The target is a c-type cytochrome from cyanobacteria (Cyanophyceae), or possibly one domain of it. Proteins of this family typically carry electrons on a covalently attached heme.

Target sequence: MVGVPDRALAINVPQGAELFNSNCARCHINGQNLILPDKNLQYDTLQTYQMNSVEAIAHQIRHGKNIMPAFGDQFSPEQLENIATYVLMNAQQGWNAVAQSPSP

The site consists mostly of loops. One stretch includes Ile29, Gln32, Leu34, Ile35, Leu36 and Pro37, another runs through Asn66, Ile67, Met68 and Pro69, and a helix contributes Arg26 and Cys27. The surface is largely hydrophobic, with some polar side chains and backbone groups available for hydrogen bonding.

The starting design is a 68-residue minibinder: SEDDLEPFTEEEIRKMRIYIRNVVRFYRRLIRRASPEERLQLRLELIDMIFFIIRNVREDRRRNRRNQ

A model of the two together, with the target as the first chain:
């Protein structure tokens, strides 16, 4: 680990995926929202609500909103960032793009 | 706690109806396509989601009361 430039900027997307699948996917699998379908995690939806940034997504995970629980007591700031990065990266790729194969 | 046993408000009931309807619709599609062996597990997951909704409507009530 000697020579790593900045640990505060080290992103762990595999951990983000694990935490998402264990805590978020029950409602958000494939970027959906099973409870409020219009408030999903597709990129266009995130953009419409100005949630298309790691900072905004992490903030909402930390604080919760309506039926979505707050995870600030359960996740460290680094874990929140990792989950948010996983969400944003998947939204930018269309959430499980292989399984959602675009029309030829 | 006993505070959590207060009757739901009309707005809370309205939200729960919408949330539960949406989750039931999702799970009914899965169950229709599932093998008989998978259907029991999917029904248990649906029940768990309904309890999740009820619990988190209560938790949202608590958050709103603390922030006021």
């Amino acid at each position: 680990m000697v020579g790593v430039p900045d640990r505060a900027l080290a992103i762990n997307v595999p951990q983000g995926a694990e935490l998402f699948n264990s805590n978020c996917a029950r409602c958000h699998i494939n970027g959906q929202n099973l409870i409020l379908p219009d408030k999903n995690l597709q990129y266009d939806t995130l953009q419409t609500y100005q949630m298309n940034s790691v900072e905004a997504i992490a903030h909402q995970i930390r604080h919760g909103k309506n039926i979505m629980p707050a995870f600030g007591d359960q996740f460290s700031p680094e874990q929140l960032e990792n989950i948010a990065t996983y969400v944003l990266m998947n939204a930018q790729q269309g959430w499980n793009a292989v399984a959602q194969s675009p029309s030829p | 706690s006993e505070d959590d046993l207060e009757p739901f408000t009309e707005e809370e009931i309205r939200k729960m109806r919408i949330y539960i309807r949406n989750v039931v619709r999702f799970y009914r599609r899965l169950i229709r396509r599932a093998s008989p062996e998978e259907r029991l597990q999917l029904r248990l997951e649906l029940i768990d989601m309904i309890f999740f909704i009820i619990r988190n409507v209560r938790e949202d009530r608590r958050r709103n009361r603390r922030n006021q």

All structures and binding changes here come from computer prediction, and none has been measured. Each step makes a pair of swaps in the binder and is compared with the template, meaning the best design so far.

The binder meets the site with two helices. From the first, Tyr19, Asn22, Val23 and Phe26 lie along the target's Leu34 to Pro37 loop, with Tyr19 also reaching target Ile67. From the second, Asp48 forms a salt bridge with target Arg26, while Met49, Phe52 and Ile53 gather around target Ile35. Further along, Asn56, Asp60 and Arg63 face the target's Asn66 and Ile67.

The first step swaps Tyr19 to Gln and Tyr27 to Trp, and is predicted to impair binding severely. In the template, Tyr19 rests against the target's Ile35, Leu36 and Ile67, while Tyr27 only grazes target Leu34. The variant cannot be placed reliably on the target. Glutamine probably covers that hydrophobic patch poorly, although the bulky tryptophan may also contribute.

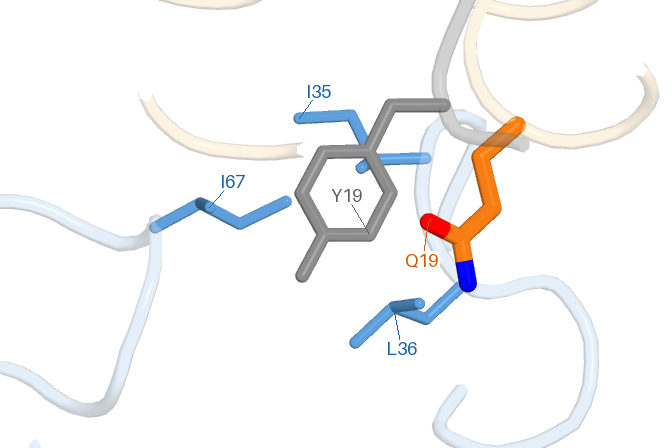
Tyr19 to Gln beside target Ile35, Leu36 and Ile67, with the old side chain in gray, the new one in orange and target residues in blue. Only one of the repeated predictions is pictured each time, with dashes for its possible hydrogen bonds; the text counts only contacts that most of the models share.

With Phe26 to Met and Phe52 to Trp, the design is expected to be a weaker binder. Methionine keeps the contact with target Leu34. Tryptophan keeps those of Phe52 with the target's Arg26, Cys27, Ile35 and Pro69 and adds Ile67, which binder Ile53 now touches too. The contacts do not explain the decline, and they show that touching more of the target need not mean a better fit.

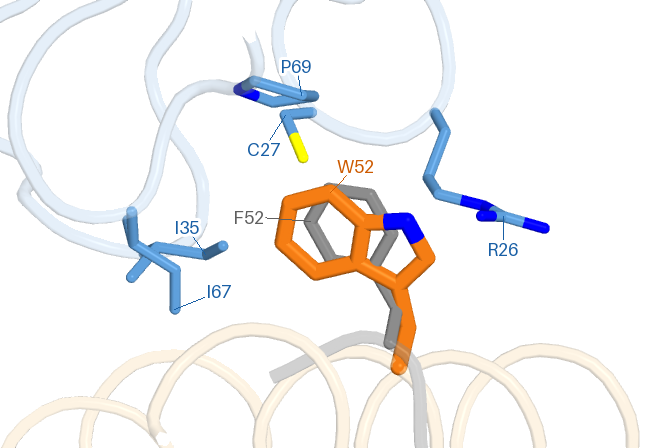
Phe52 to Trp among target Arg26, Cys27, Ile35, Ile67 and Pro69.

Swapping Phe26 to Pro and Asp60 to Gly lowers predicted affinity. Proline still meets target Leu34, and binder Ile53 picks up target Ile67, but glycine gives up the contact Asp60 makes with target Asn66. Both new residues tend to destabilize helices, which may add to the cost.

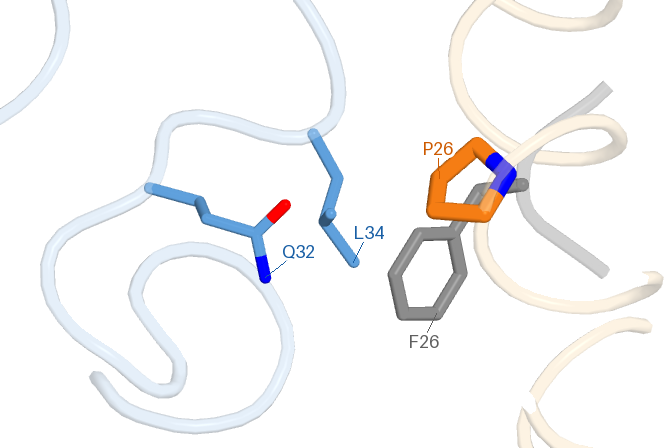
Phe26 to Pro near target Gln32 and Leu34.

For Phe52 to Lys with Asp60 to Leu, the predicted effect is strongly negative. No dependable binding mode emerges, so the new contacts are unknown. A plausible cause is that lysine replaces a ring lying on target Ile35 and Pro69 with a positive charge close to target Arg26. The effect of leucine by target Asn66 cannot be separated from this.

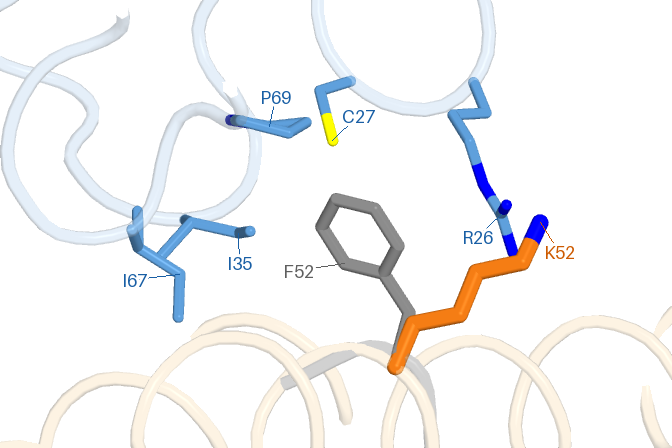
Phe52 to Lys, overlaid on the template's pose, with target Arg26, Cys27, Ile35, Ile67 and Pro69.

A variant carrying Tyr19 to Phe and Phe52 to Asn is predicted to bind far more weakly. Asn52 retains only target Pro69, and the binder shifts on the site. Phe19 leaves target Ile35 and lies against Leu36, Asn66 and Ile67. Binder Asn22 loses its hydrogen bond to the target's Ile35 backbone and its contact with Pro37, and the Asp48 salt bridge breaks. New contacts from binder residues 22, 23 and 26 do not compensate, which suggests that the original side chains help hold the helices in position.

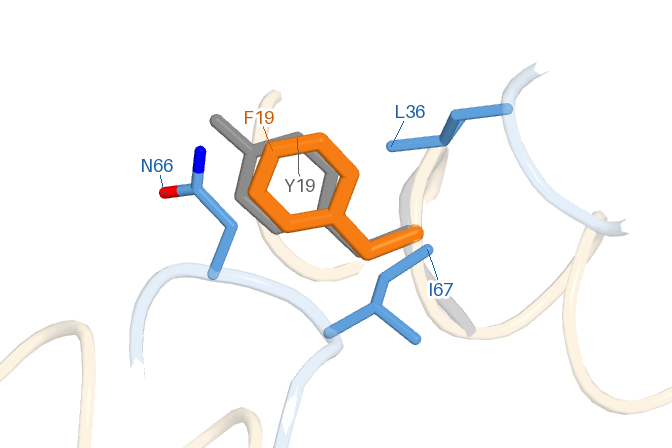
Tyr19 to Phe, with the old binder overlaid on the new pose, beside target Leu36, Asn66 and Ile67.

Next come Tyr19 to Arg and Asn22 to Tyr, and predicted affinity is much lower. The complex has no well-defined arrangement. Arginine would bring a charge to the hydrophobic patch under Tyr19. Tyrosine is probably too long to reproduce the hydrogen bond from Asn22 to the backbone of target Ile35.

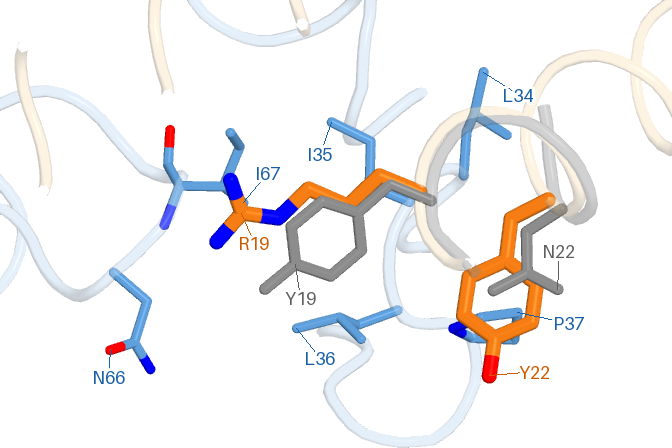
Tyr19 to Arg and Asn22 to Tyr, overlaid on the template's pose, with target Leu34 to Pro37, Asn66 and Ile67.

Asn22 to Gly together with Phe26 to Ala is expected to give a much weaker binder. Again the placement is uncertain. These swaps strip away the side chains that bond to target Ile35 and cover target Pro37 and Leu34, likely leaving the first helix with little grip on that loop.

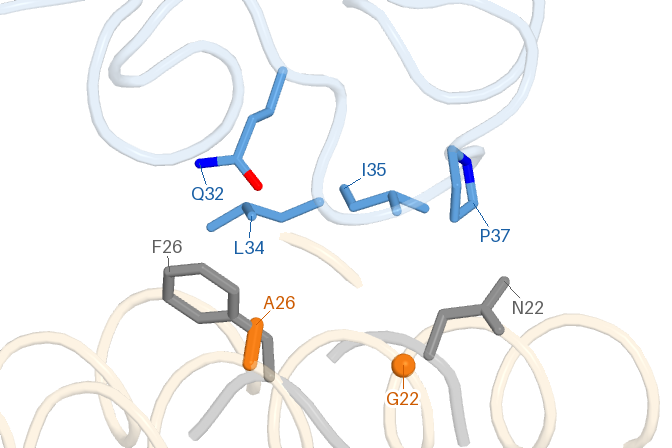
Asn22 to Gly and Phe26 to Ala near target Gln32, Leu34, Ile35 and Pro37.

The pairing of Val57 to Gln and Arg63 to Met is predicted to impair binding. Position 57 only brushes target Ile67, before and after. The clearer change is that methionine cannot make the hydrogen bond from Arg63 to the backbone of target Asn66. Losing that bond with nothing to replace it may account for the result.

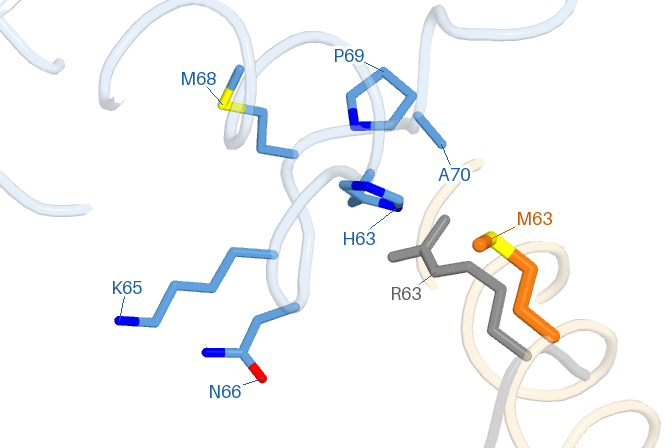
Arg63 to Met near target His63, Lys65, Asn66, Met68, Pro69 and Ala70.

When Phe26 to His is combined with Asn56 to Leu, the predicted effect is large and negative. The variant finds no convincing position on the target. Histidine offers target Leu34 a smaller, more polar ring. Leucine might seem suited to target Ile67, but it lacks the amide of Asn56 and could sit poorly near the loop's backbone.

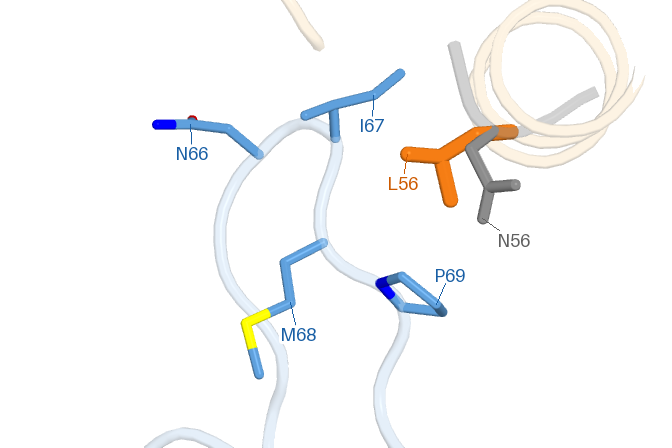
Asn56 to Leu, overlaid on the template's pose, with target Asn66, Ile67, Met68 and Pro69.

Phe26 to Ile with Arg63 to His is predicted to bind much more weakly. Isoleucine still touches target Leu34, though its branched shape may fit less well than a flat ring. The shorter histidine no longer reaches the target, so the hydrogen bond to target Asn66 again goes unreplaced.

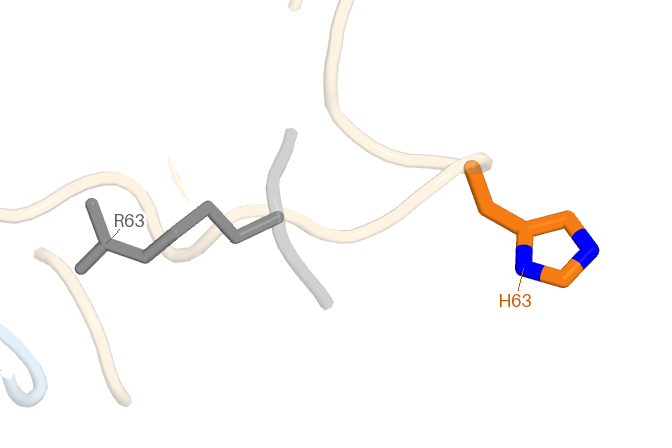
Arg63 to His, with the old binder overlaid on the new pose and no target residue near enough to draw.

After Val57 to Pro and Asp60 to Leu, predicted affinity falls sharply. No trustworthy complex is modelled. Val57 has little contact with the target, but a proline there could kink the second helix where it passes target Asn66 and Ile67. The role of leucine is again unclear.

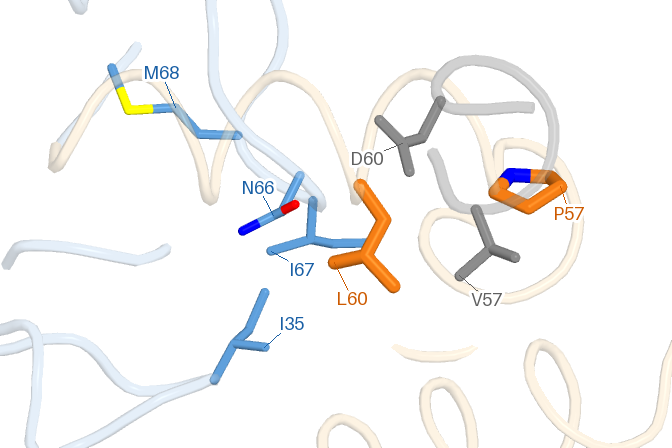
Val57 to Pro and Asp60 to Leu, overlaid on the template's pose, with target Ile35, Asn66, Ile67 and Met68.

The design with Val23 to Ala and Phe26 to Met is expected to be a far weaker binder. Val23 normally sits against the target's Leu34 and Ile35, with Phe26 beside it on Leu34, and the variant has no reliable binding mode. Met26 allowed a defined complex earlier, alongside Trp52, so the hydrophobic bulk lost at position 23 is a reasonable suspect.

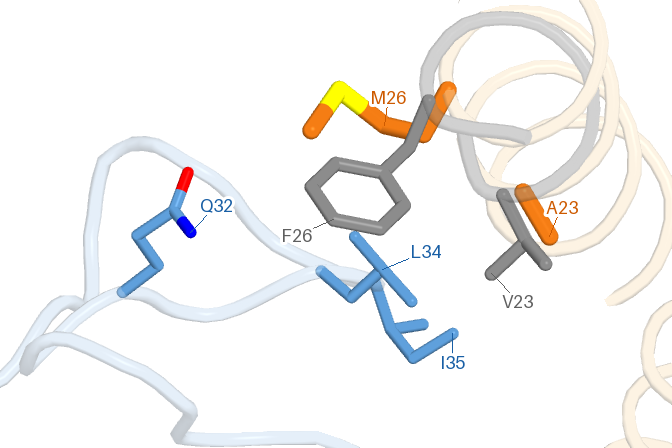
Val23 to Ala and Phe26 to Met near target Gln32, Leu34 and Ile35.

Swapping Ile20 to Val and Phe26 to Tyr is predicted to improve binding, and this variant becomes the template. Position 20 has no lasting contact with the target in either form, and tyrosine lies on target Leu34 as phenylalanine does. The contacts therefore leave the gain unexplained. Tyrosine preserves the six-membered ring and adds a hydroxyl that may suit the edge of the site, but valine could also help from within the binder.

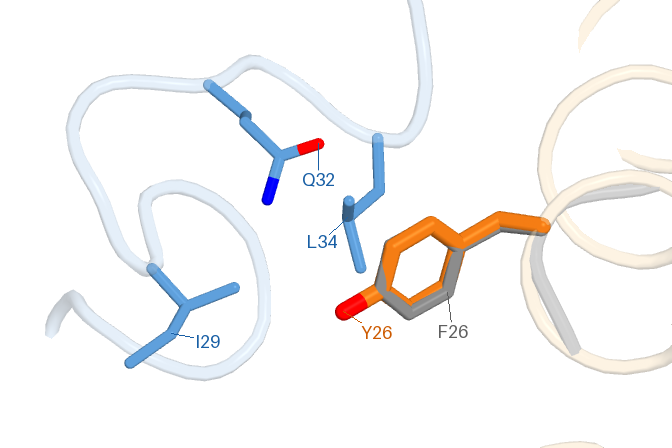
Phe26 to Tyr near target Ile29, Gln32 and Leu34.

With Asn56 to Gln and Asp60 to Ile, predicted affinity is higher, and both swaps join the template. Glutamine keeps an amide and the contacts that Asn56 has by now with target Ile67 and Pro69. Isoleucine stays against target Asn66 and also reaches Ile67, plausibly covering hydrophobic surface that aspartate suits poorly. The earlier Leu60 variants do not rule out this reading, since each also carried a potentially disruptive swap.

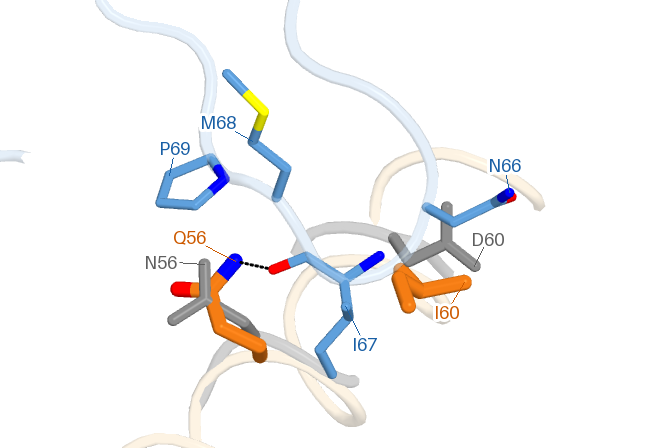
Asn56 to Gln and Asp60 to Ile beside target Asn66, Ile67, Met68 and Pro69.

Tyr19 to Leu plus Asp48 to Pro has a strongly negative predicted effect. The binder's position becomes uncertain. Leucine is hydrophobic but may not span the target's Ile35, Leu36 and Ile67 as tyrosine does. Proline removes the charge that pairs with target Arg26 and may distort the second helix.

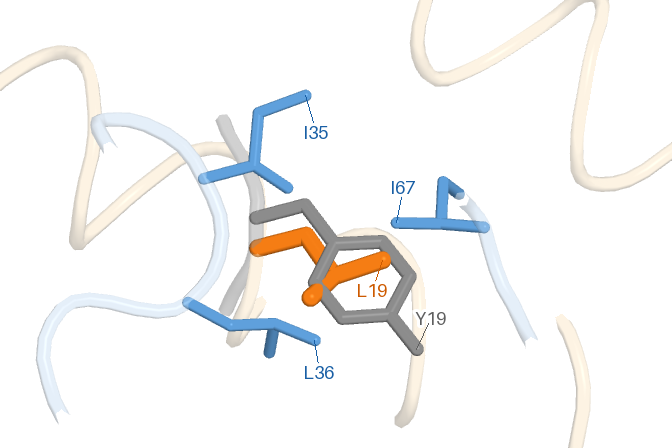
Tyr19 to Leu beside target Ile35, Leu36 and Ile67.

A step that swaps Tyr26 to Ile and Arg55 to His is predicted to bind more weakly than the template. Histidine removes a positive charge near target Arg26, which might be expected to help, and isoleucine maintains contact with target Leu34. The lost ring may outweigh any relief from repulsion, in keeping with the earlier Ile26 variant.

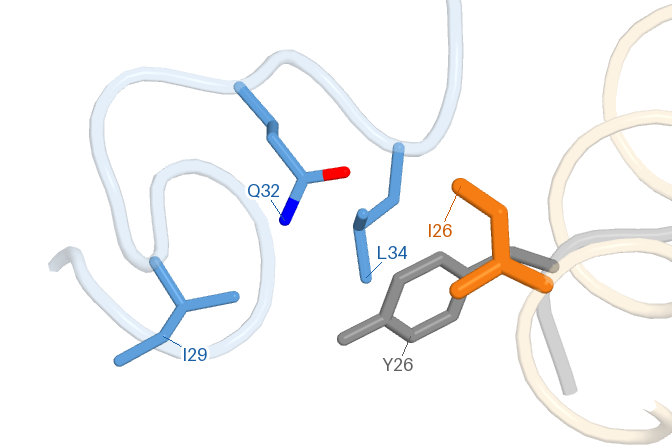
Tyr26 to Ile near target Ile29, Gln32 and Leu34.

Tyr26 to Ala and Phe52 to Arg together are predicted to impair binding greatly. The variant yields no credible placement. Alanine would leave target Leu34 less covered, and arginine, like lysine before it, would put a positive charge by target Arg26 in place of a hydrophobic ring.

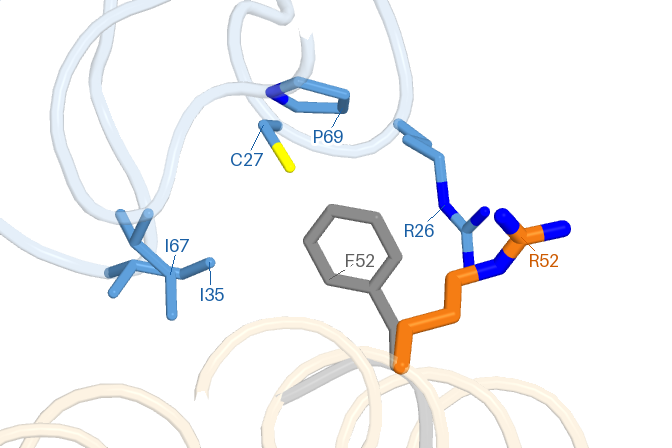
Phe52 to Arg, overlaid on the template's pose, with target Arg26, Cys27, Ile35, Ile67 and Pro69.

With Glu59 to Arg and Arg63 to Glu, the design is predicted to bind more tightly and becomes the template. Glu59 makes no consistent target contact, and Arg63 by this stage only skims target Asn66. The new Arg59 hydrogen-bonds to the Asn66 backbone, while Glu63 stays clear of the target. The arginine in effect moves one helical turn, to a spot from which it seems better able to reach the loop. Glu63 could steady it through charge pairing, though neither swap is tested alone.

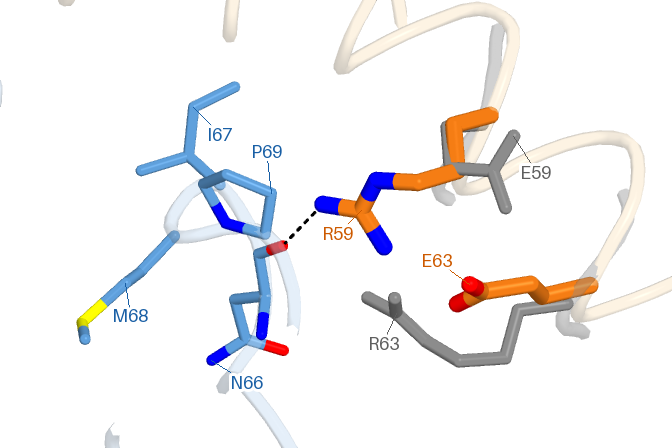
Glu59 to Arg and Arg63 to Glu near target Asn66, Ile67, Met68 and Pro69.

This last template is the best design overall. It carries Val20, Tyr26, Gln56, Arg59, Ile60 and Glu63, has a confidently modelled interface, and is expected to be a much stronger binder than the starting design.

Final sequence: SEDDLEPFTEEEIRKMRIYVRNVVRYYRRLIRRASPEERLQLRLELIDMIFFIIRQVRRIRRENRRNQ

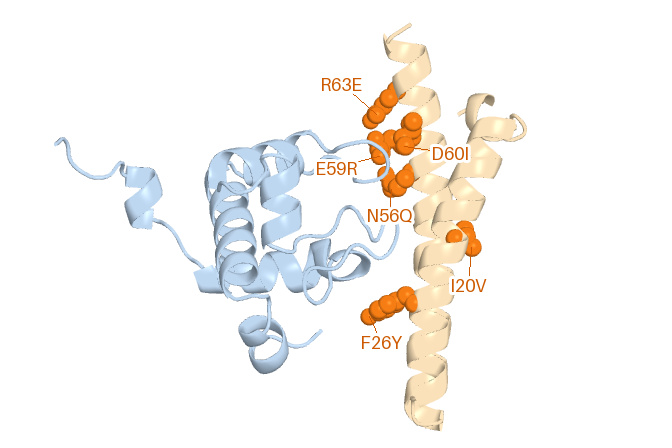
The whole final complex, with the target in pale blue, the binder in pale orange and side chains that differ from the start as orange spheres.

Because every step pairs its swaps, preferences at single positions are inferences. The predictions favor a hydrophobic center around the target's Leu34, Ile35 and Ile67, supplied by the binder's Tyr19, Val23 and Phe52 and a six-membered ring at position 26, with tyrosine there in the best design. Binder Met49 and Ile53 complete this center but are never varied.

Around it, the predictions favor well-placed polar groups on the binder: Asn22 for the backbone of target Ile35, Asp48 for target Arg26, and Arg59 for the backbone of target Asn66. Gln56 and Ile60 suit the loop around target Ile67. The predictions disfavor charged or small polar side chains at binder positions 19 and 52, shrinking the residues that face target Leu34, giving up a backbone hydrogen bond without a substitute, and putting proline or glycine in the interface helices.